The target is an ArsC family reductase from Gluconobacter.

Target sequence: MTATLTIYGIASCDTMRKARAWLADHAISVTFHDYRKDGLERSRLEDWVGRLGWEKLLNRSGTTFRRLAPEVRDNIDEERAVALMLEHPAMIRRPVLEGPDVLLVGFRPDDYAATLAGFSDPERAP

Starting binder: GPIDLWDQVGLSEDPDAGVSEETLSAAERRELERAYERGDLDALEAFLARVEARAREYRRRLEREGTARARINLEFPESLAEGIREVLRVERQ

Folding the sequences together gives this model.
């Protein structure tokens, strides 16, 4: 299978570094989409939210989220979550790995291994 | 909208991220946070200079090793530096 995979996030994130290293170690090619440099289209974010739910995508453990006023933090619905994530890309969980039949949030090696079993090409040297 | 350091640098607070020599120590994270919260642009510039020096070291490692992993490790401090530069560019206007 030669499907195209895209990994979304920010390069100065440790979890991004770990996920990209895992993919490289397993000879799985990906395109990197940097949220900071390229933004994220509303329609793509809305597609992800529709498929996963905003609660899986909104990073509520980070400094940017914790700096929000308590009234904002305590009253989040889908519409507000999408608005927050578009305004503050750092509130989008990372990485997001996307391709045909692939949509993963965060990095767990077991999840990557299970989902990407058909993507490795050992004939391609890292 | 106004520029926000944390939007620019995207530092992870993932509990599984860990601390490694390719990233920031807890002390370095606190130093960056304090400089930004106080609006201390000179401290931010000093911090940036150290991140840039680290990026130069990791570029030398990439030149020696030539691996995808070495490139990924270089891109962390490069991306961090780029974020801090953007904050400084806006705040010193």
């Amino acid at each position: 299978m030669t499907a195209t995979l895209t990994i979304y996030g920010i390069a100065s994130c440790d979890t991004m570094r770990k996920a990209r290293a895992w993919l490289a170690d397993h000879a799985i090619s990906v395109t990197f989409h940097d949220y900071r440099k390229d933004g994220l289209e509303r329609s793509r974010l809305e597609d992800w939210v529709g498929r996963l739910g905003w609660e899986k995508l909104l990073n509520r453990s980070g400094t940017t989220f914790r700096r929000l006023a308590p009234e904002v933090r305590d009253n989040i619905d889908e519409e507000r979550a999408v608005a927050l994530m578009l305004e503050h890309p750092a509130m989008i969980r990372r990485p997001v790995l996307e391709g045909p039949d692939v949509l993963l949030v965060g990095f767990r090696p077991d999840d990557y291994a299970a989902t990407l079993a058909g993507f490795s090409d050992p004939e391609r040297a890292p | 909208g106004p520029i926000d350091l944390w939007d620019q640098v995207g530092l992870s607070e993932d509990p599984d991220a860990g601390v490694s020599e390719e990233t920031l120590s807890a002390a370095e994270r606190r130093e960056l946070e304090r400089a930004y919260e106080r609006g201390d642009l000179d401290a931010l510039e000093a911090f940036l200079a150290r991140v840039e020096a680290r990026a130069r070291e990791y570029r030398r490692r990439l030149e020696r090793e030539g691996t995808a992993r070495a490139r990924i490790n270089l891109e962390f401090p490069e991306s961090l530096a780029e974020g801090i530069r953007e904050v400084l560019r806006v705040e010193r206007q």

Every structure and binding outcome described here comes from prediction, and none has been measured.

## Candidate 1

G18→V/R29→E leaves the binder's predicted hold on the target far looser than that of the starting design, which remains the template (the best design so far). Binder G18 lies in a loop grazing target K18, while binder R29, in helix 2, has no stable partner on the target. The candidate cannot be placed reliably. Valine may restrict the loop, or the charge reversal may be costly, but the two effects cannot be separated.

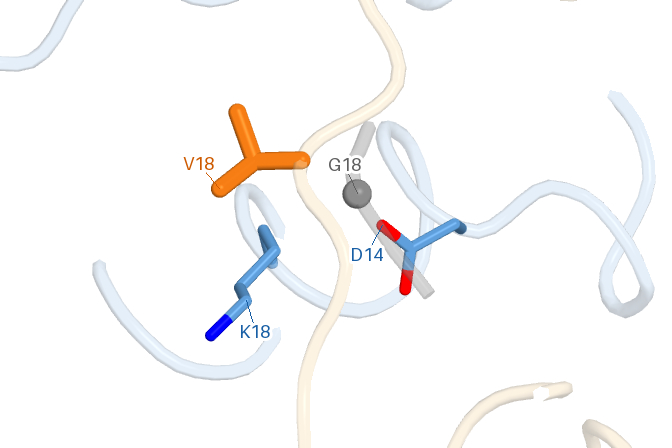
G18→V near target D14 and K18, with the old side chain gray, the new one orange and target residues blue. Dashes in these pictures mark polar contacts in a single prediction; a bond that most other predictions lack is treated as absent in the text.

## Candidate 2

For predicted binding, D7→E is beneficial. In helix 1, the aspartate rests against target H88 and hydrogen-bonds to it. Glutamate keeps that bond and packs against target T64 and A90, suggesting that an extra methylene gives useful reach at the same charge. Although the binder's loop gives up hydrogen bonds to target T15 and K18, E7 enters the template.

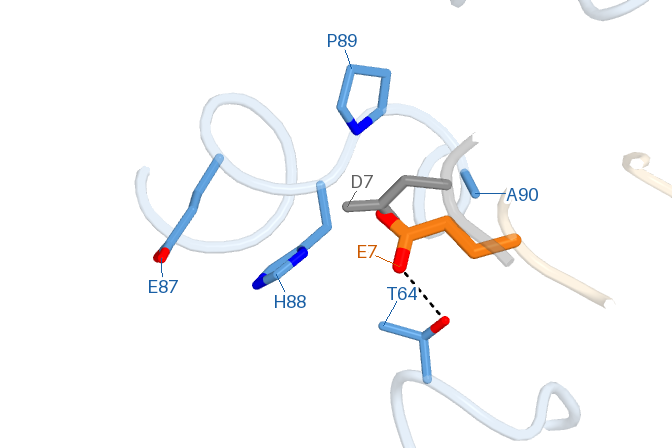
D7→E with target T64, E87, H88, P89 and A90.

## Candidate 3

Consider L11→Y/I72→E. Relative to the template, computed affinity is sharply lowered. Binder L11, in the loop, lightly contacts target S12 and R94, whereas the tyrosine lies against target D14. In helix 4, I72 packs against target R17 and R20, but glutamate only grazes R20, despite their opposite charges. The binder shifts and loses the bond from its E7 to target H88. Either replacement could be responsible, and neither is kept.

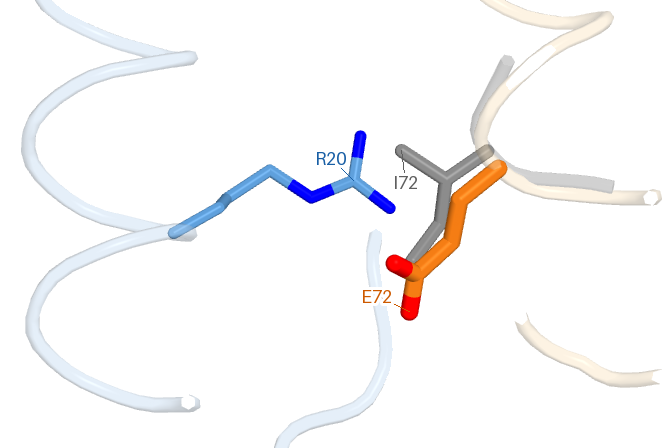
I72→E beside target R20, with the old binder overlaid on the new pose.

## Candidate 4

With V9→S included, the binder is expected to underperform the template. Both residues hydrogen-bond to target S12 through the backbone, so the losses lie elsewhere in helix 1: binder W6 leaves target T63, and binder E7 loses its bond to target H88 and its packing against A90. Valine, which stays, may help position the helix for its neighbors.

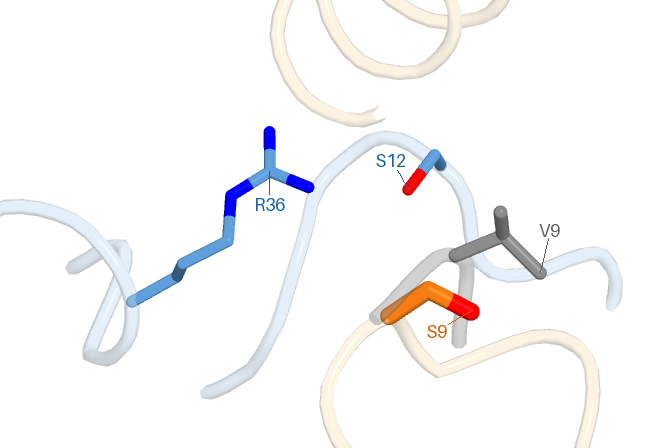
V9→S with target S12 and R36.

## Candidate 5

Following W6→T/S79→H, predicted binding is greatly reduced. In the template, W6 covers target T63, while S79 in helix 4 fits against target A11 and S12 and hydrogen-bonds to S12 and R36. No dependable arrangement emerges for the candidate, which is dropped. Threonine offers less packing surface and histidine may crowd a close fit, so both are plausible causes.

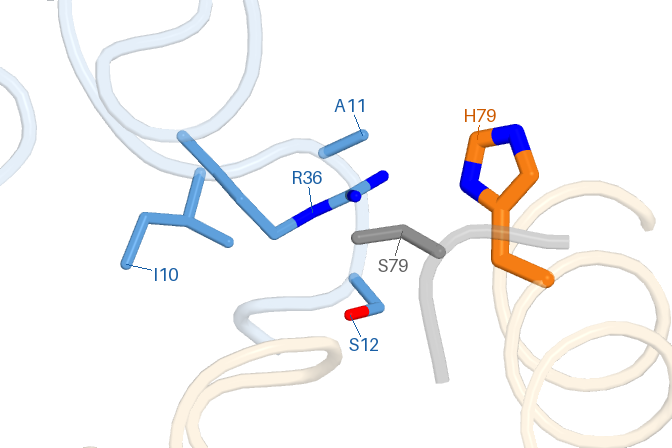
S79→H with target I10, A11, S12 and R36.

## Candidate 6

F76→Y leaves the modelled hold on the target about as it was. This helix 4 phenylalanine lies across target S12, C13 and D14. Tyrosine no longer packs against C13 but hydrogen-bonds to target D14, and the binder's own D14 gains a salt bridge to target K18. The new polar contacts may only repay the cost of displacing water. The template keeps F76.

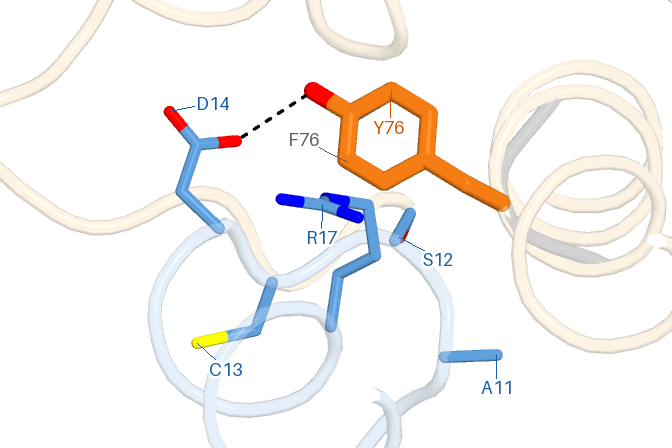
F76→Y with target A11, S12, C13, D14 and R17.

## Candidate 7

For predicted binding, S20→N is essentially neutral. Serine and asparagine at this loop position both just brush target R17. Exchanging one small, uncharged polar group for another at the edge of the interface apparently matters little, and the template stands.

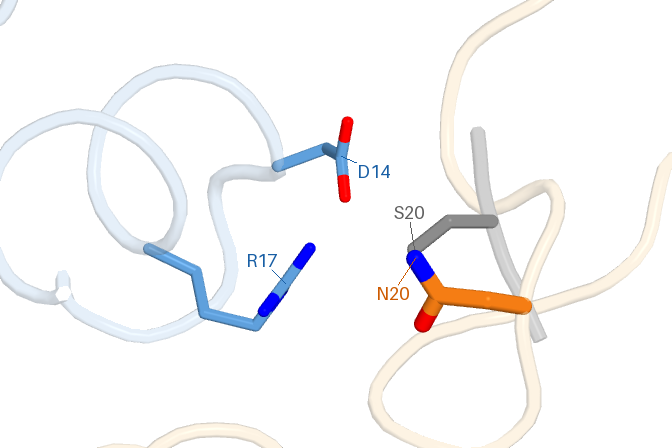
S20→N near target D14 and R17.

## Candidate 8

Consider G10→A/E75→R. Expected affinity falls far below the template's. The backbone of binder G10, in the loop, hydrogen-bonds to target R94, and E75 in helix 4 forms a salt bridge with target R20. The candidate has no trustworthy placement and is set aside. An added methyl could disturb the loop, and arginine would face a like charge, but their individual costs are unknown.

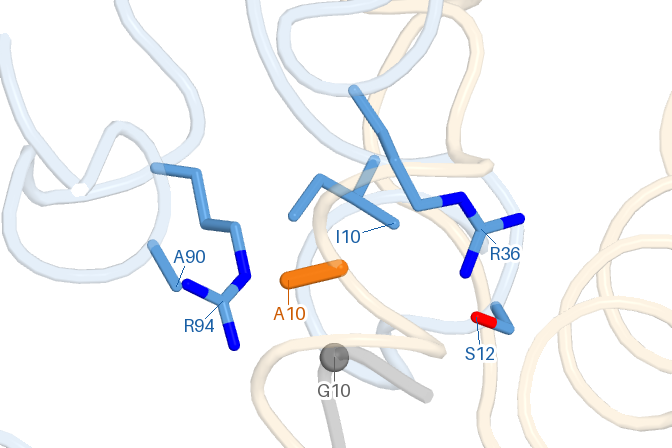
G10→A overlaid on the earlier pose, with target I10, S12, R36, A90 and R94.

## Candidate 9

With S20→E included, the binder is predicted to outbind the template. The loop residue remains peripheral, skimming target K18 instead of R17, while binder T23 gains a hydrogen bond to target R17. Since asparagine makes little difference here, the benefit plausibly comes from negative charge near these two basic residues, or from a resulting adjustment of the loop. E20 is carried forward.

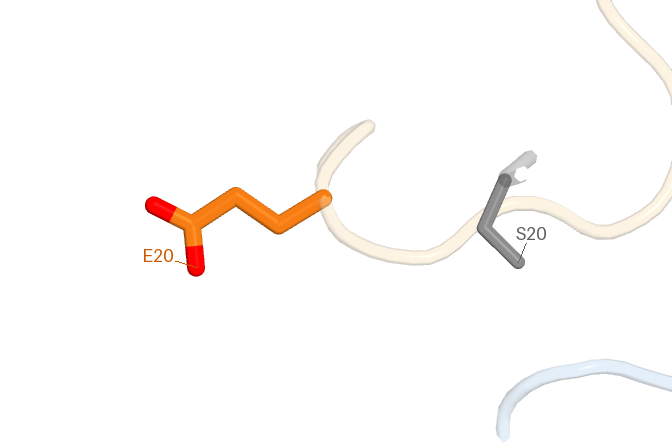
S20→E, with the old binder overlaid on the new pose and no target residue near enough to draw.

## Candidate 10

Following S79→G, computed binding is reduced. Serine's packing against target A11 and S12 and its hydrogen bonds to S12 and R36 give way to a faint contact with S12. Binder E13 also loses its grip on target T63. Glycine offers no hydroxyl and tends to loosen helices, either of which could explain the decline. S79 stays.

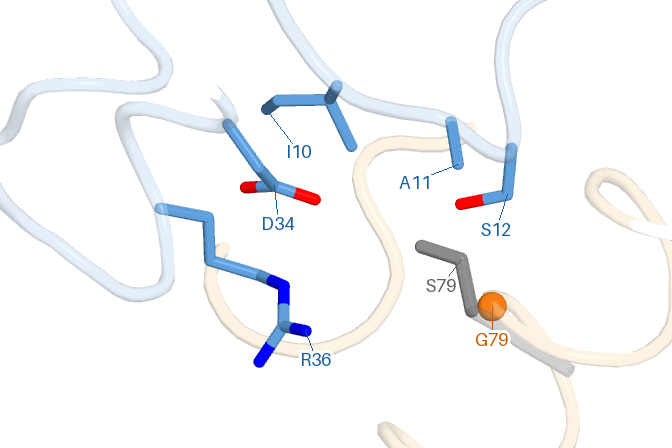
S79→G with target I10, A11, S12, D34 and R36.

## Candidate 11

Q8→W/E75→Y leaves the predicted hold much looser than the template's. Binder Q8, in helix 1, bonds through its backbone to target R36, and binder E75 pairs with target R20. The candidate finds no convincing position and is discarded. Tyrosine cannot supply the salt bridge, and tryptophan may be too bulky. As in candidate 8, a second replacement obscures the cost of losing E75.

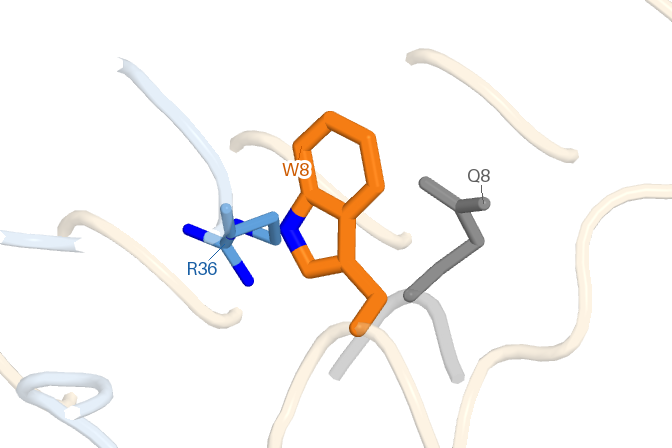
Q8→W overlaid on the earlier pose, beside target R36.

## Candidate 12

For modelled binding, S79→N is detrimental. Asparagine preserves the packing against target A11 and S12 and the hydrogen bonds to S12, but loses those to target R36. The binder's loop gains a bond to target T15, yet loses bonds to R94 and T63 and brings its E22 close to the similarly charged target D14. Serine, which is retained, seems to suit this site in size as well as polarity.

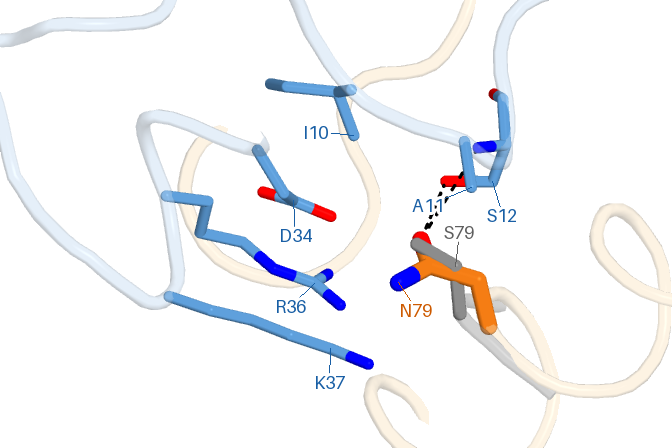
S79→N with target I10, A11, S12, D34, R36 and K37.

## Candidate 13

Consider I72→Q. Relative to the template, predicted affinity is greatly lowered. Isoleucine lies against both target R17 and R20, whereas glutamine keeps only R20. Binder T23 trades its hydrogen bonds to target D14 and R17 for packing against R17, and binder F76 leaves target C13. Arginine has a hydrocarbon stem beneath its charged tip, which probably favors a nonpolar partner here, a reading consistent with candidate 3. I72 stays.

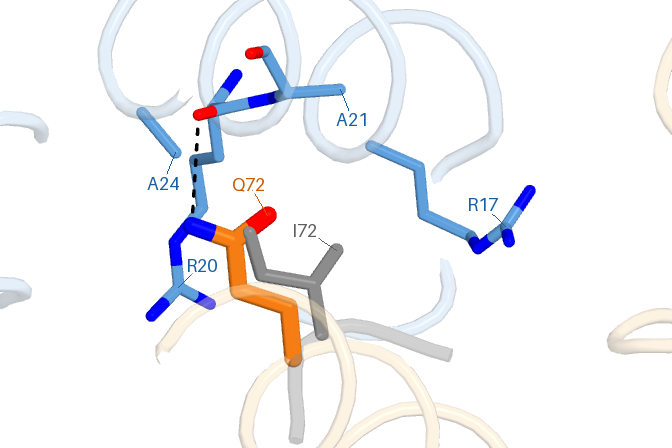
I72→Q with target R17, R20, A21 and A24.

## Candidate 14

With E86→Y included, the binder is expected to track the template closely. Neither side chain at this helix 4 position makes a lasting contact with the target, which probably explains why so large a chemical change is tolerated. The replacement is not adopted.

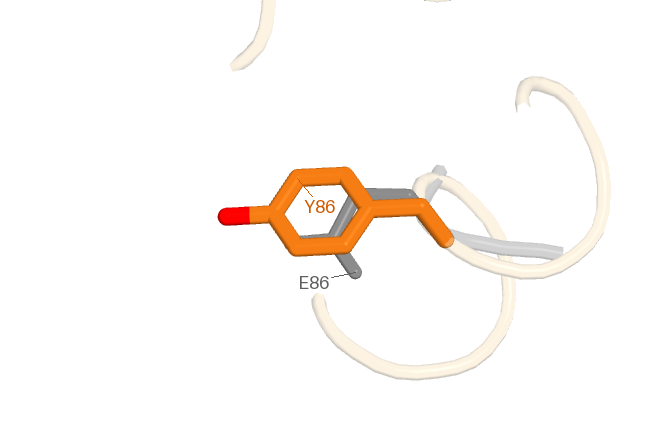
E86→Y, with no target residue near enough to draw.

## Candidate 15

Following F76→A/E82→D, predicted binding is enhanced, and both helix 4 replacements join the template. Alanine contacts target R17, where the ring had covered target S12, C13 and D14. The shorter aspartate scarcely reaches target R36 and K37, giving up glutamate's salt bridges, and binder S79 loses a bond to target S12.

In return, the backbone of binder G10 gains hydrogen bonds to target S12 and the backbone of C13, and binder D4 packs against target R67. Removing the ring may let the binder's loop settle closer, but neither replacement is tested alone, so the credit belongs to the pair.

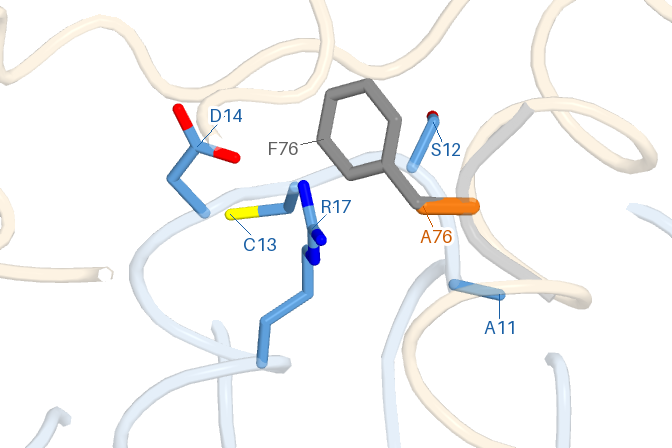
F76→A with target A11, S12, C13, D14 and R17.

## Candidate 16

V9→D/D82→A leaves the computed hold far looser than the template's. Binder position 9 exchanges its backbone bond to target S12 for packing against target R93 and R94 and a bond to the R94 backbone. Binder A82 retains only a slight contact with target R36. The binder shifts, losing the packing of W6 against target T63 and the bond from E7 to target H88. The new acid may draw helix 1 out of place, though the alanine could also contribute. Neither is kept.

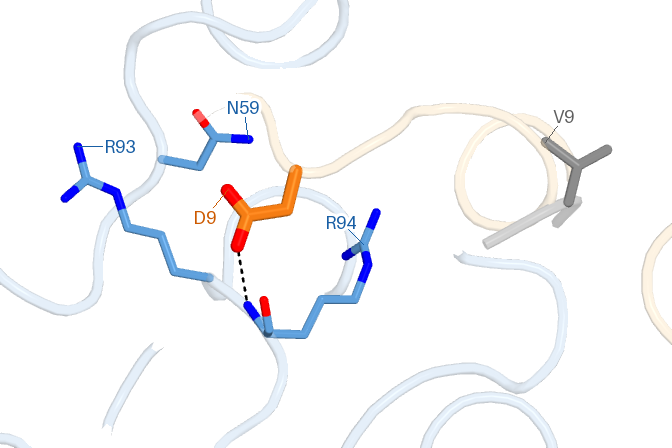
V9→D with target N59, R93 and R94, the old binder overlaid on the new pose.

## Candidate 17

For predicted binding, L80→N is strongly detrimental. Leucine in helix 4 hardly meets target S12, while asparagine hydrogen-bonds to it. Other contacts rearrange: binder D4 moves its packing from target R67 to T63, which binder W6 leaves, and binder E7 bonds to target T64 instead of packing against it. Leucine may support the binder's own structure in a way that a polar residue cannot, and it is retained.

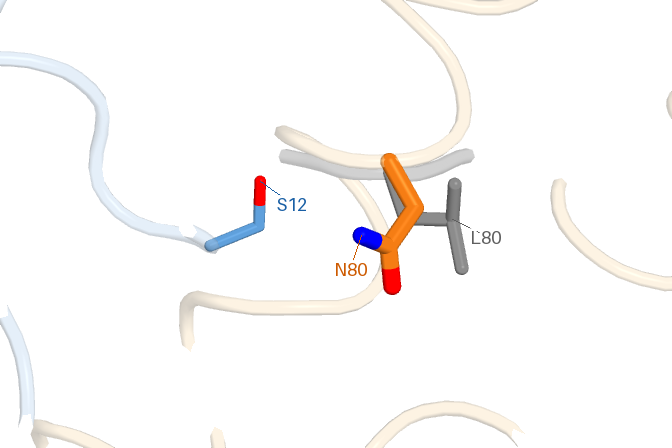
L80→N beside target S12.

## Candidate 18

Consider L80→W. Relative to the template, modelled affinity is steeply lowered. Tryptophan packs more fully against target S12, and binder W6 gains contact with target R67. However, binder G10 loses its bond to target S12, and binder D4 loses its bond to target T64 and its packing against R67. Together with asparagine, this suggests that position 80 needs leucine's size as well as its nonpolar character. The template is unchanged.

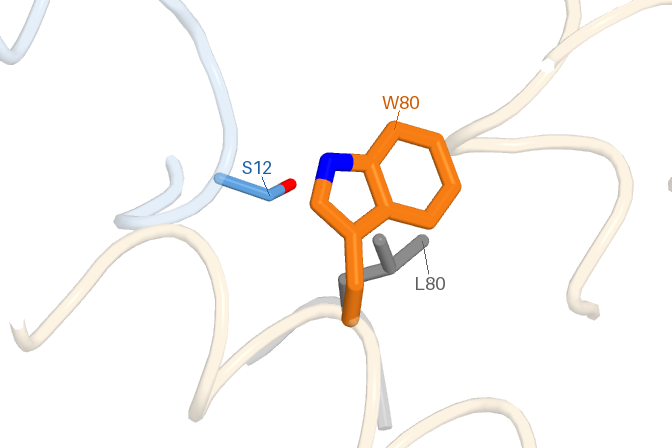
L80→W beside target S12.

## The resulting design

The best design carries D7→E/S20→E/F76→A/E82→D. It is predicted to bind far better than the starting design, and its interface is modelled with confidence.

Final binder: GPIDLWEQVGLSEDPDAGVEEETLSAAERRELERAYERGDLDALEAFLARVEARAREYRRRLEREGTARARINLEAPESLADGIREVLRVERQ

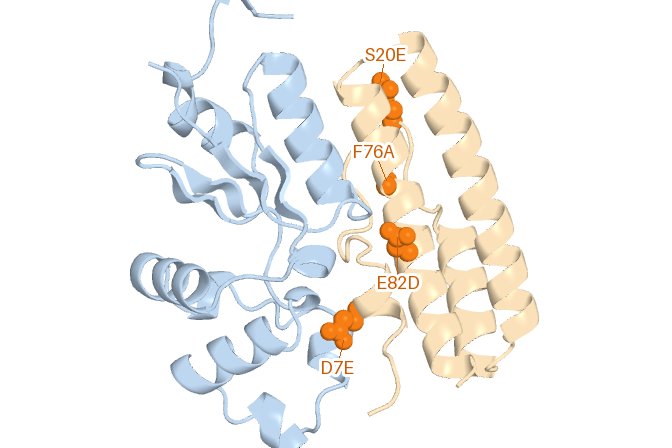
The whole final complex, with the target pale blue, the binder pale orange and side chains that differ from the start as orange spheres.

Around helix 1, the predictions favor glutamate over aspartate at binder position 7, reaching target T64, H88 and A90. The best design also keeps an acid at 4 for target R67, tryptophan at 6 against target T63, and valine at 9. Binder residues 8 to 11 hydrogen-bond through their backbones to target R36, S12, C13 and R94, so preserving the shape of this stretch appears important. Farther along the loop, an acid is favored at 20, near target K18, while binder T23 bonds to target D14 and R17.

On helix 4, the predictions favor nonpolar isoleucine at 72 against target R17 and R20, a small hydroxyl at 79 beside target S12 and R36, and leucine at 80. Alanine at 76 and aspartate at 82 are supported as a pair. Binder R69 and E75 supply complementary charges for target D25 and R20, although neither is tested alone.

The changes to avoid, on these predictions, are a polar residue at binder position 72, serine at 9, glycine or asparagine at 79, and a polar or bulky residue at 80. An added local contact is a poor bargain when it unsettles the contacts of helix 1 and the loop that follows it.